# Designing a minibinder against archease

The target is the protein archease from a Candidatus Bathyarchaeota archaeon, possibly a single domain of it. The site spans a helix and nearby strands and loops, where many glutamates lie among nonpolar side chains.

Target sequence: MPAVNPAGPPPIITSSQLSIRLPSTPPIIVNPFIYLSPFLFVGVSGMDVQKRFEFLEHMADAYIAAYGRNLAEAFENAAYAMFEVMTDVGRVEPKLEEIIEVEGHDECSLLYNWLESLLVRFETEGILYSRFEVLGIESLDGSLRLRARVAGEHFNPDKHVQKVGVKAVTYHMMEVERKPDGVTLRFLLDL

Starting binder, 63 residues: MTFEEAFEQFKHALKRLIRFYRDQLSFNAGNYEEEEKIIEEFIRLLVKLIELFLDDLEEAAKQ

All structures and binding effects described here come from computation, not experiment. Each trial mutates the working design, the best binder so far, and is compared with it.

## Trial 1: arginine 16 to leucine, arginine 19 to tyrosine, phenylalanine 27 to tryptophan, arginine 44 to valine

Binder Arg16 forms salt bridges with target Glu116 and Glu123, Arg19 with target Glu116, and Arg44 with target Glu125, while Phe27 rests on target Glu103, Gly104 and His105. What happens when all four change?

Predicted binding is greatly reduced, and no reliable pose emerges. Losing positive charges at an acidic site is a likely cause, though no single mutation can be blamed.

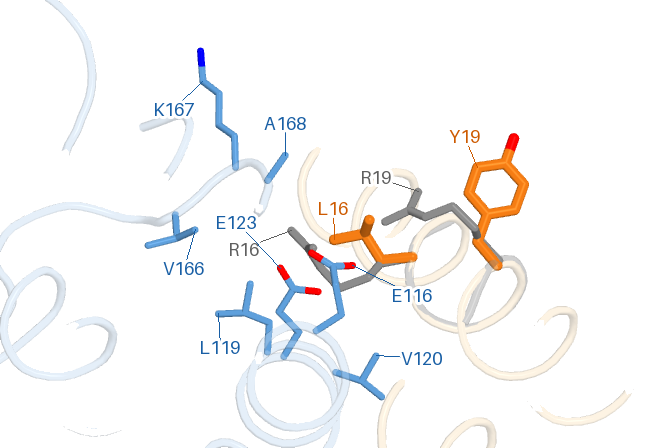
Arginine 16 to leucine and arginine 19 to tyrosine, overlaid on the earlier pose near target Glu116 and Glu123, with old side chains gray, new ones orange and target residues blue. Here and below, any dashes link polar atoms that lie close in one sampled model; the text counts only contacts that most of the models share.

## Trial 2: leucine 17 to lysine

Leu17, in the binder's first helix, only grazes target Val120 and Thr124. How does lysine fare here?

It is predicted to be very harmful, leaving the binder's placement uncertain. The sparse contacts do not explain this; perhaps leucine supports the binder's own fold.

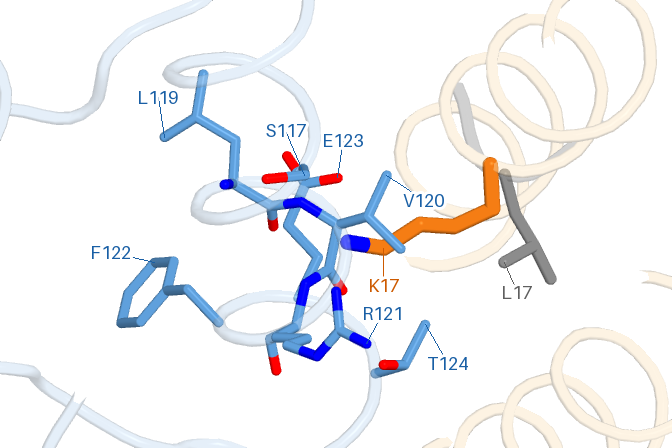
Leucine 17 to lysine, overlaid on the earlier pose near target Val120 and Thr124.

## Trial 3: arginine 19 to glutamine, phenylalanine 20 to serine, tyrosine 21 to phenylalanine, leucine 49 to methionine

Binder Arg19 pairs with target Glu116, and Phe20 lies against target Val102, Asn113, Ser117 and Val120. Binder Tyr21 brushes target Val120 and Arg121, and Leu49 meets target Thr124. What do these mutations do together?

They are expected to hurt badly, and no dependable complex is modelled. The lost charge and ring may both matter, but their effects are not separated.

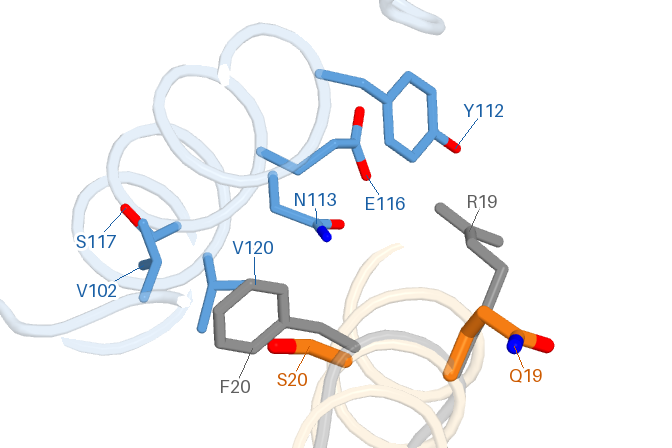
Phenylalanine 20 to serine and arginine 19 to glutamine, overlaid on the earlier pose near target Glu116 and Val120.

## Trial 4: phenylalanine 27 to isoleucine

Phe27, in the binder's first helix, covers target Glu103, Gly104 and His105. What does a smaller, branched side chain do?

Predicted binding is improved, and the mutation joins the working design. Ile27 touches the same residues, perhaps fitting them more comfortably. Elsewhere, binder Arg16 gains packing against target Glu116, while Leu49 loses it with target Thr124.

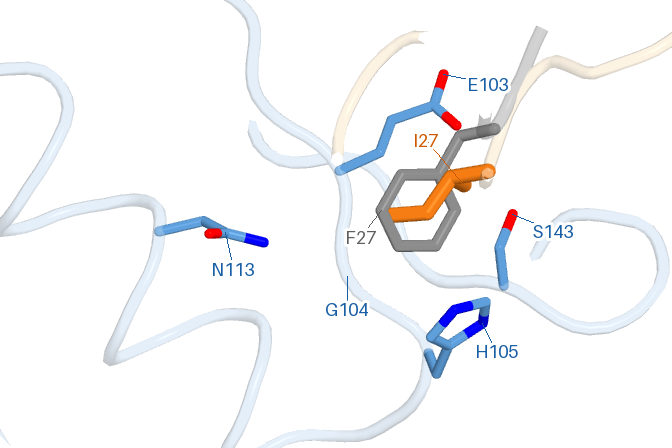
Phenylalanine 27 to isoleucine, beside target Glu103, Gly104 and His105.

## Trial 5: glutamate 34 to arginine

Glu34, in the binder's second helix, pairs with target Arg145 and sits near target Glu101 and Glu103. What follows from reversing its charge?

The reversal is predicted to be helpful and is kept. Arg34 forms salt bridges with both glutamates and a hydrogen bond to the backbone of target Glu101. These attractions probably outweigh its new repulsion from target Arg145.

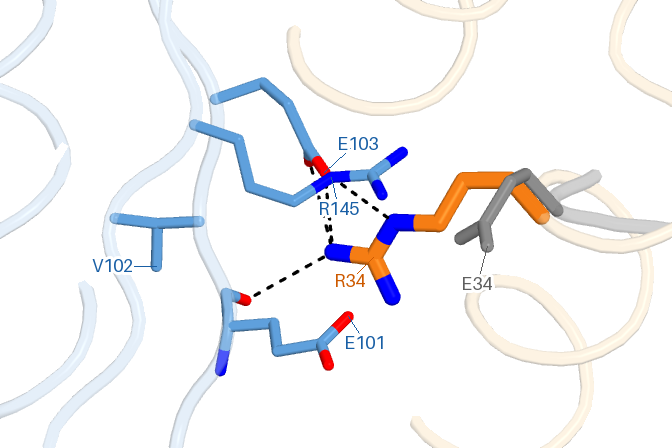
Glutamate 34 to arginine, with target Glu101, Glu103 and Arg145.

## Trial 6: arginine 44 to lysine, leucine 45 to phenylalanine, leucine 52 to arginine, aspartate 56 to asparagine

On the binder's second helix, Arg44 pairs with target Glu125 near the like-charged target Arg121, and Leu45 touches target Thr124 and Glu125. Binder Leu52 skims target Glu123 and Thr124, and Asp56 makes no lasting contact. How does this set fare?

It is expected to help, and all four mutations carry forward. Phe45 spreads across target Val120, Arg121, Thr124 and Glu125, and Arg52 hydrogen-bonds to the backbone of target Phe122 and Glu123. Lys44 and Asn56 hold no stable contact, while binder Lys48 gains a salt bridge to target Glu125. Broader packing and new polar bonds plausibly contribute, but the credit belongs to the set.

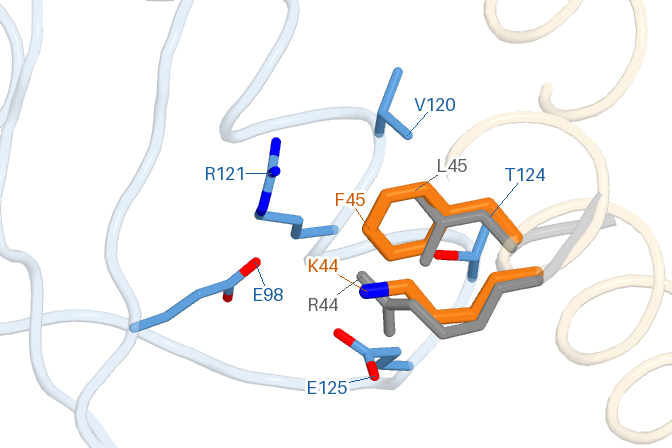
Leucine 45 to phenylalanine and arginine 44 to lysine, near target Arg121, Thr124 and Glu125.

## Trial 7: arginine 16 to leucine, phenylalanine 20 to valine, aspartate 23 to glutamate, phenylalanine 45 to isoleucine

Binder Arg16 bridges target Glu116 and Glu123, Asp23 hydrogen-bonds to target Asn113, and both phenylalanines press against the target helix around Val120. What comes of replacing them?

Predicted binding is sharply reduced, with no trustworthy pose. Removing a charge and two broad rings probably strips the middle of the interface, though each mutation's share is unknown.

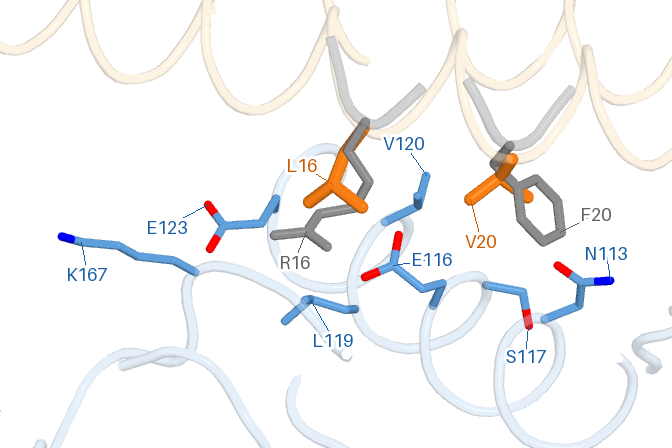
Arginine 16 to leucine and phenylalanine 20 to valine, with target Glu116, Val120 and Glu123.

## Trial 8: glutamate 41 to tryptophan, phenylalanine 45 to valine, lysine 48 to serine, leucine 49 to glutamate

Binder Glu41 pairs with target Arg121, and Lys48 with target Glu125, while Phe45 and Leu49 both now touch target Thr124. What is the effect of remaking this face?

The combination is predicted to be very harmful, and the binder cannot be placed with confidence. Lost salt bridges and thinner nonpolar packing may be jointly responsible.

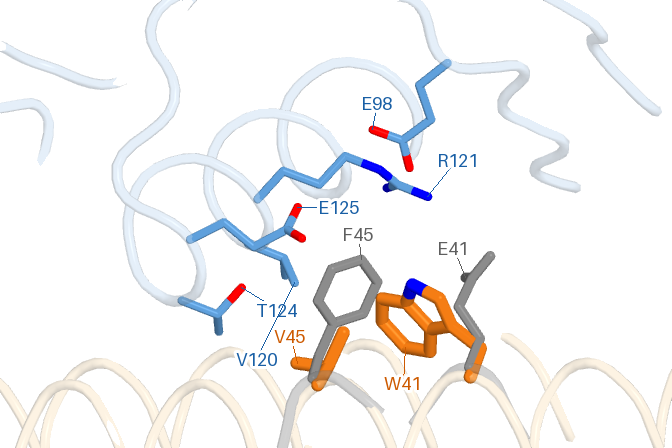
Phenylalanine 45 to valine and glutamate 41 to tryptophan, overlaid on the earlier pose near target Arg121 and Thr124.

## Trial 9: asparagine 28 to phenylalanine

Asn28, in the binder's first helix, touches and hydrogen-bonds to target Glu103. How does an aromatic ring compare?

It is expected to hurt greatly. Phe28 still touches the glutamate but cannot hydrogen-bond to it. Binder His12, Asp23 and Arg34 also lose hydrogen bonds, although Arg16 gains one to the backbone of target Val166, suggesting that the bulky ring shifts the interface.

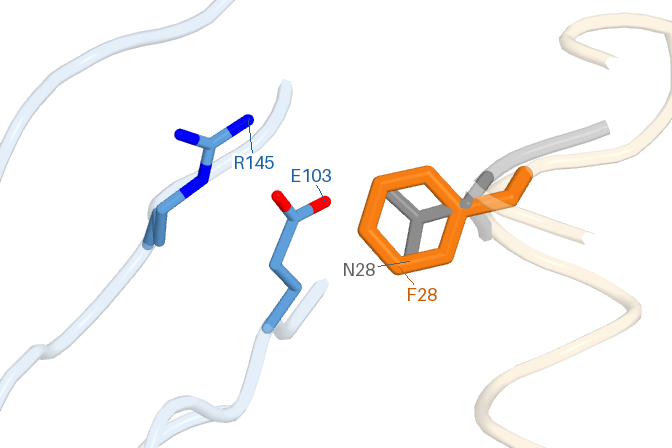
Asparagine 28 to phenylalanine, beside target Glu103 and Arg145.

## Trial 10: phenylalanine 20 to leucine

Phe20, in the binder's first helix, contacts target Val102, Asn113, Glu116, Ser117 and Val120. What if leucine takes its place?

Predicted binding is essentially unchanged, and the working design keeps Phe20. Leu20 packs only against target Asn113 and Ser117, and binder His12 loses its hydrogen bond to target Glu123. A fairly large nonpolar side chain apparently suffices.

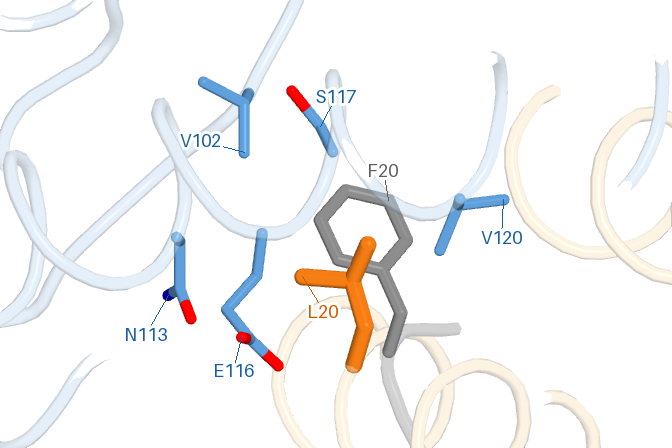
Phenylalanine 20 to leucine, with target Asn113, Ser117 and Val120.

## Trial 11: arginine 16 to tyrosine

Arg16, in the binder's first helix, pairs with target Glu116 and Glu123, lies along target Leu119 and Val120, and hydrogen-bonds to the backbone of target Lys167. How does tyrosine perform?

Predicted binding is greatly reduced. Tyr16 keeps the packing and hydrogen-bonds to target Glu116, but the salt bridges and backbone bond vanish, and binder His12 loses its hold on target Lys167. Packing seems unable to replace the charge.

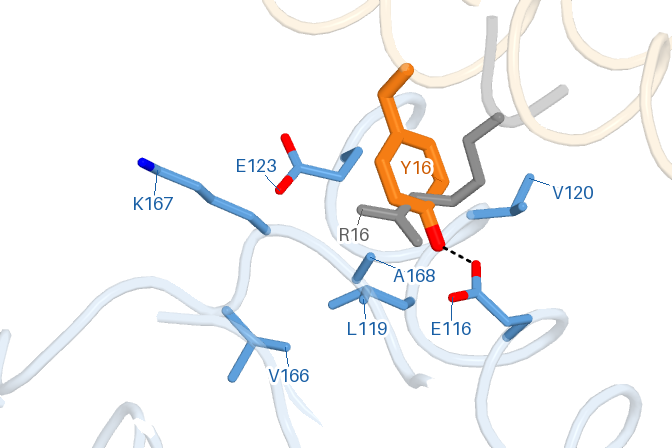
Arginine 16 to tyrosine, among target Glu116, Leu119, Glu123 and Lys167.

## Trial 12: phenylalanine 20 to tyrosine

Binder Phe20 touches target Val102 and the neighbouring target helix. What does adding a hydroxyl do?

The mutation is predicted to be harmless, but brings no clear gain and is not kept. Tyr20 retains the helix contacts while losing target Val102, so the site appears to tolerate the hydroxyl without using it.

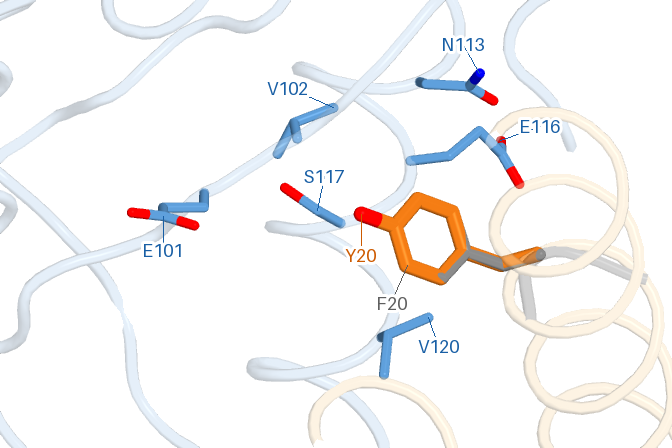
Phenylalanine 20 to tyrosine, near target Val102, Asn113 and Val120.

## Trial 13: phenylalanine 20 to alanine

The ring of binder Phe20 spans the target helix from Asn113 to Val120. What happens with a methyl group instead?

Alanine is expected to hurt. It makes only glancing contact with target Val120. Since leucine and tyrosine are tolerated, bulk probably matters more here than aromaticity.

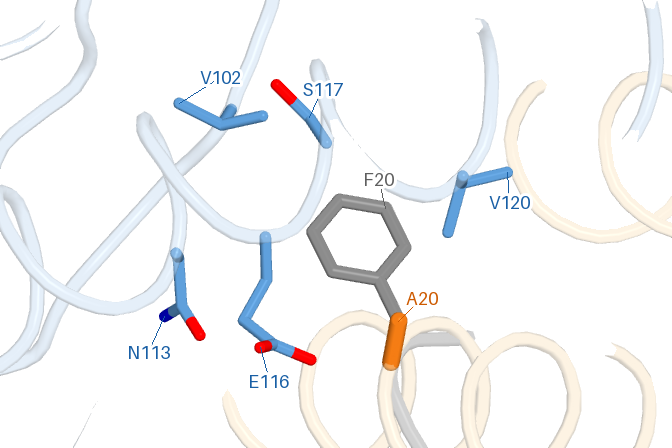
Phenylalanine 20 to alanine, with target Asn113, Ser117 and Val120.

## Trial 14: arginine 16 to asparagine

Binder Arg16 reaches across target Leu119 and Val120 while pairing with target Glu116 and Glu123. How does a short, neutral amide fare?

It is predicted to be very harmful. Asn16 touches target Glu116 and hydrogen-bonds to target Glu123 and the Lys167 backbone, but loses the salt bridges and most of the packing. Taken with tyrosine, this suggests a need for positive charge with long reach.

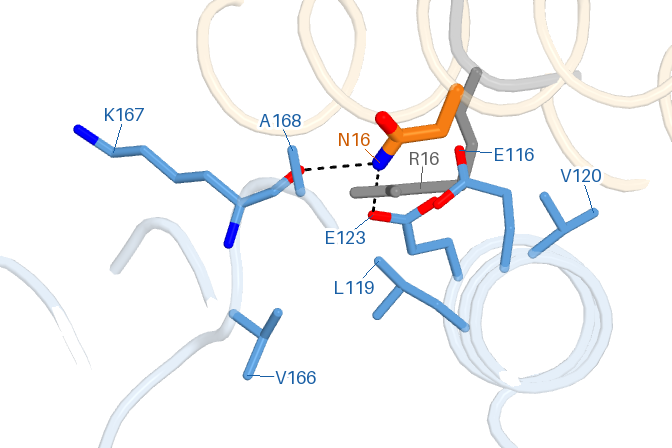
Arginine 16 to asparagine, near target Glu116, Glu123 and Lys167.

## Trial 15: arginine 52 to phenylalanine

Arg52, in the binder's second helix, hydrogen-bonds to the backbone of target Phe122 and Glu123. What does a nonpolar ring do here?

Predicted binding is strongly reduced, so Arg52 stays. Phe52 finds no lasting target contact. Arginine probably suits this spot by donating hydrogen bonds to carbonyls at the end of the target helix, which phenylalanine cannot do.

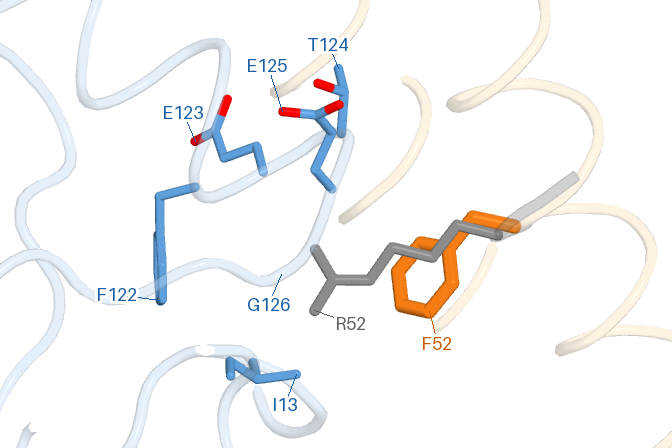
Arginine 52 to phenylalanine, beside target Phe122 and Glu123.

## The final design

The best design comes from trial 6 and retains the mutations of trials 4 and 5. Its predicted binding is greatly improved over the start, and its interface is modelled with confidence.

Final sequence: MTFEEAFEQFKHALKRLIRFYRDQLSINAGNYEREEKIIEEFIKFLVKLIERFLDNLEEAAKQ

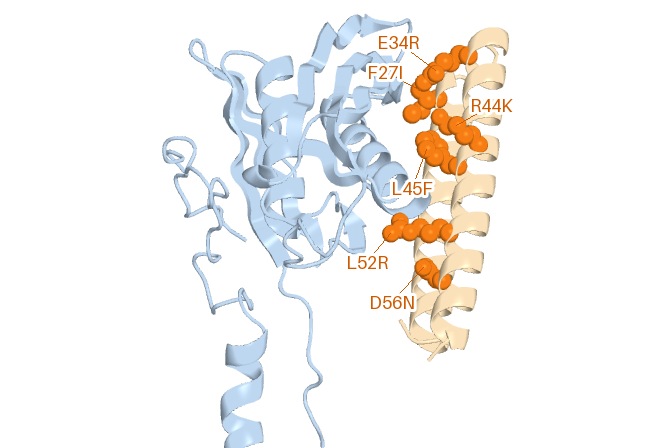
The final complex, with the target pale blue, the binder pale orange and side chains that differ from the start as orange spheres.

## What this target wants from a binder

The predictions favor positive side chains facing the target's glutamates: binder Arg16 between Glu116 and Glu123, and binder Arg34 beside Glu101 and Glu103. They also favor hydrogen-bond donors, with binder Asn28 at target Glu103 and binder Arg52 at the end of the target helix. Binder Arg19, Glu41 and Lys48 add salt bridges, though none is tested alone.

For packing, the predictions favor phenylalanine, tyrosine or leucine at binder position 20, and isoleucine over phenylalanine at 27. Binder Phe45 packs broadly, but its support comes only from combined mutations. On the binder, the predictions argue against neutral residues at 16, lysine at 17, a tiny side chain at 20, negative charge at 34, and phenylalanine at 28 or 52.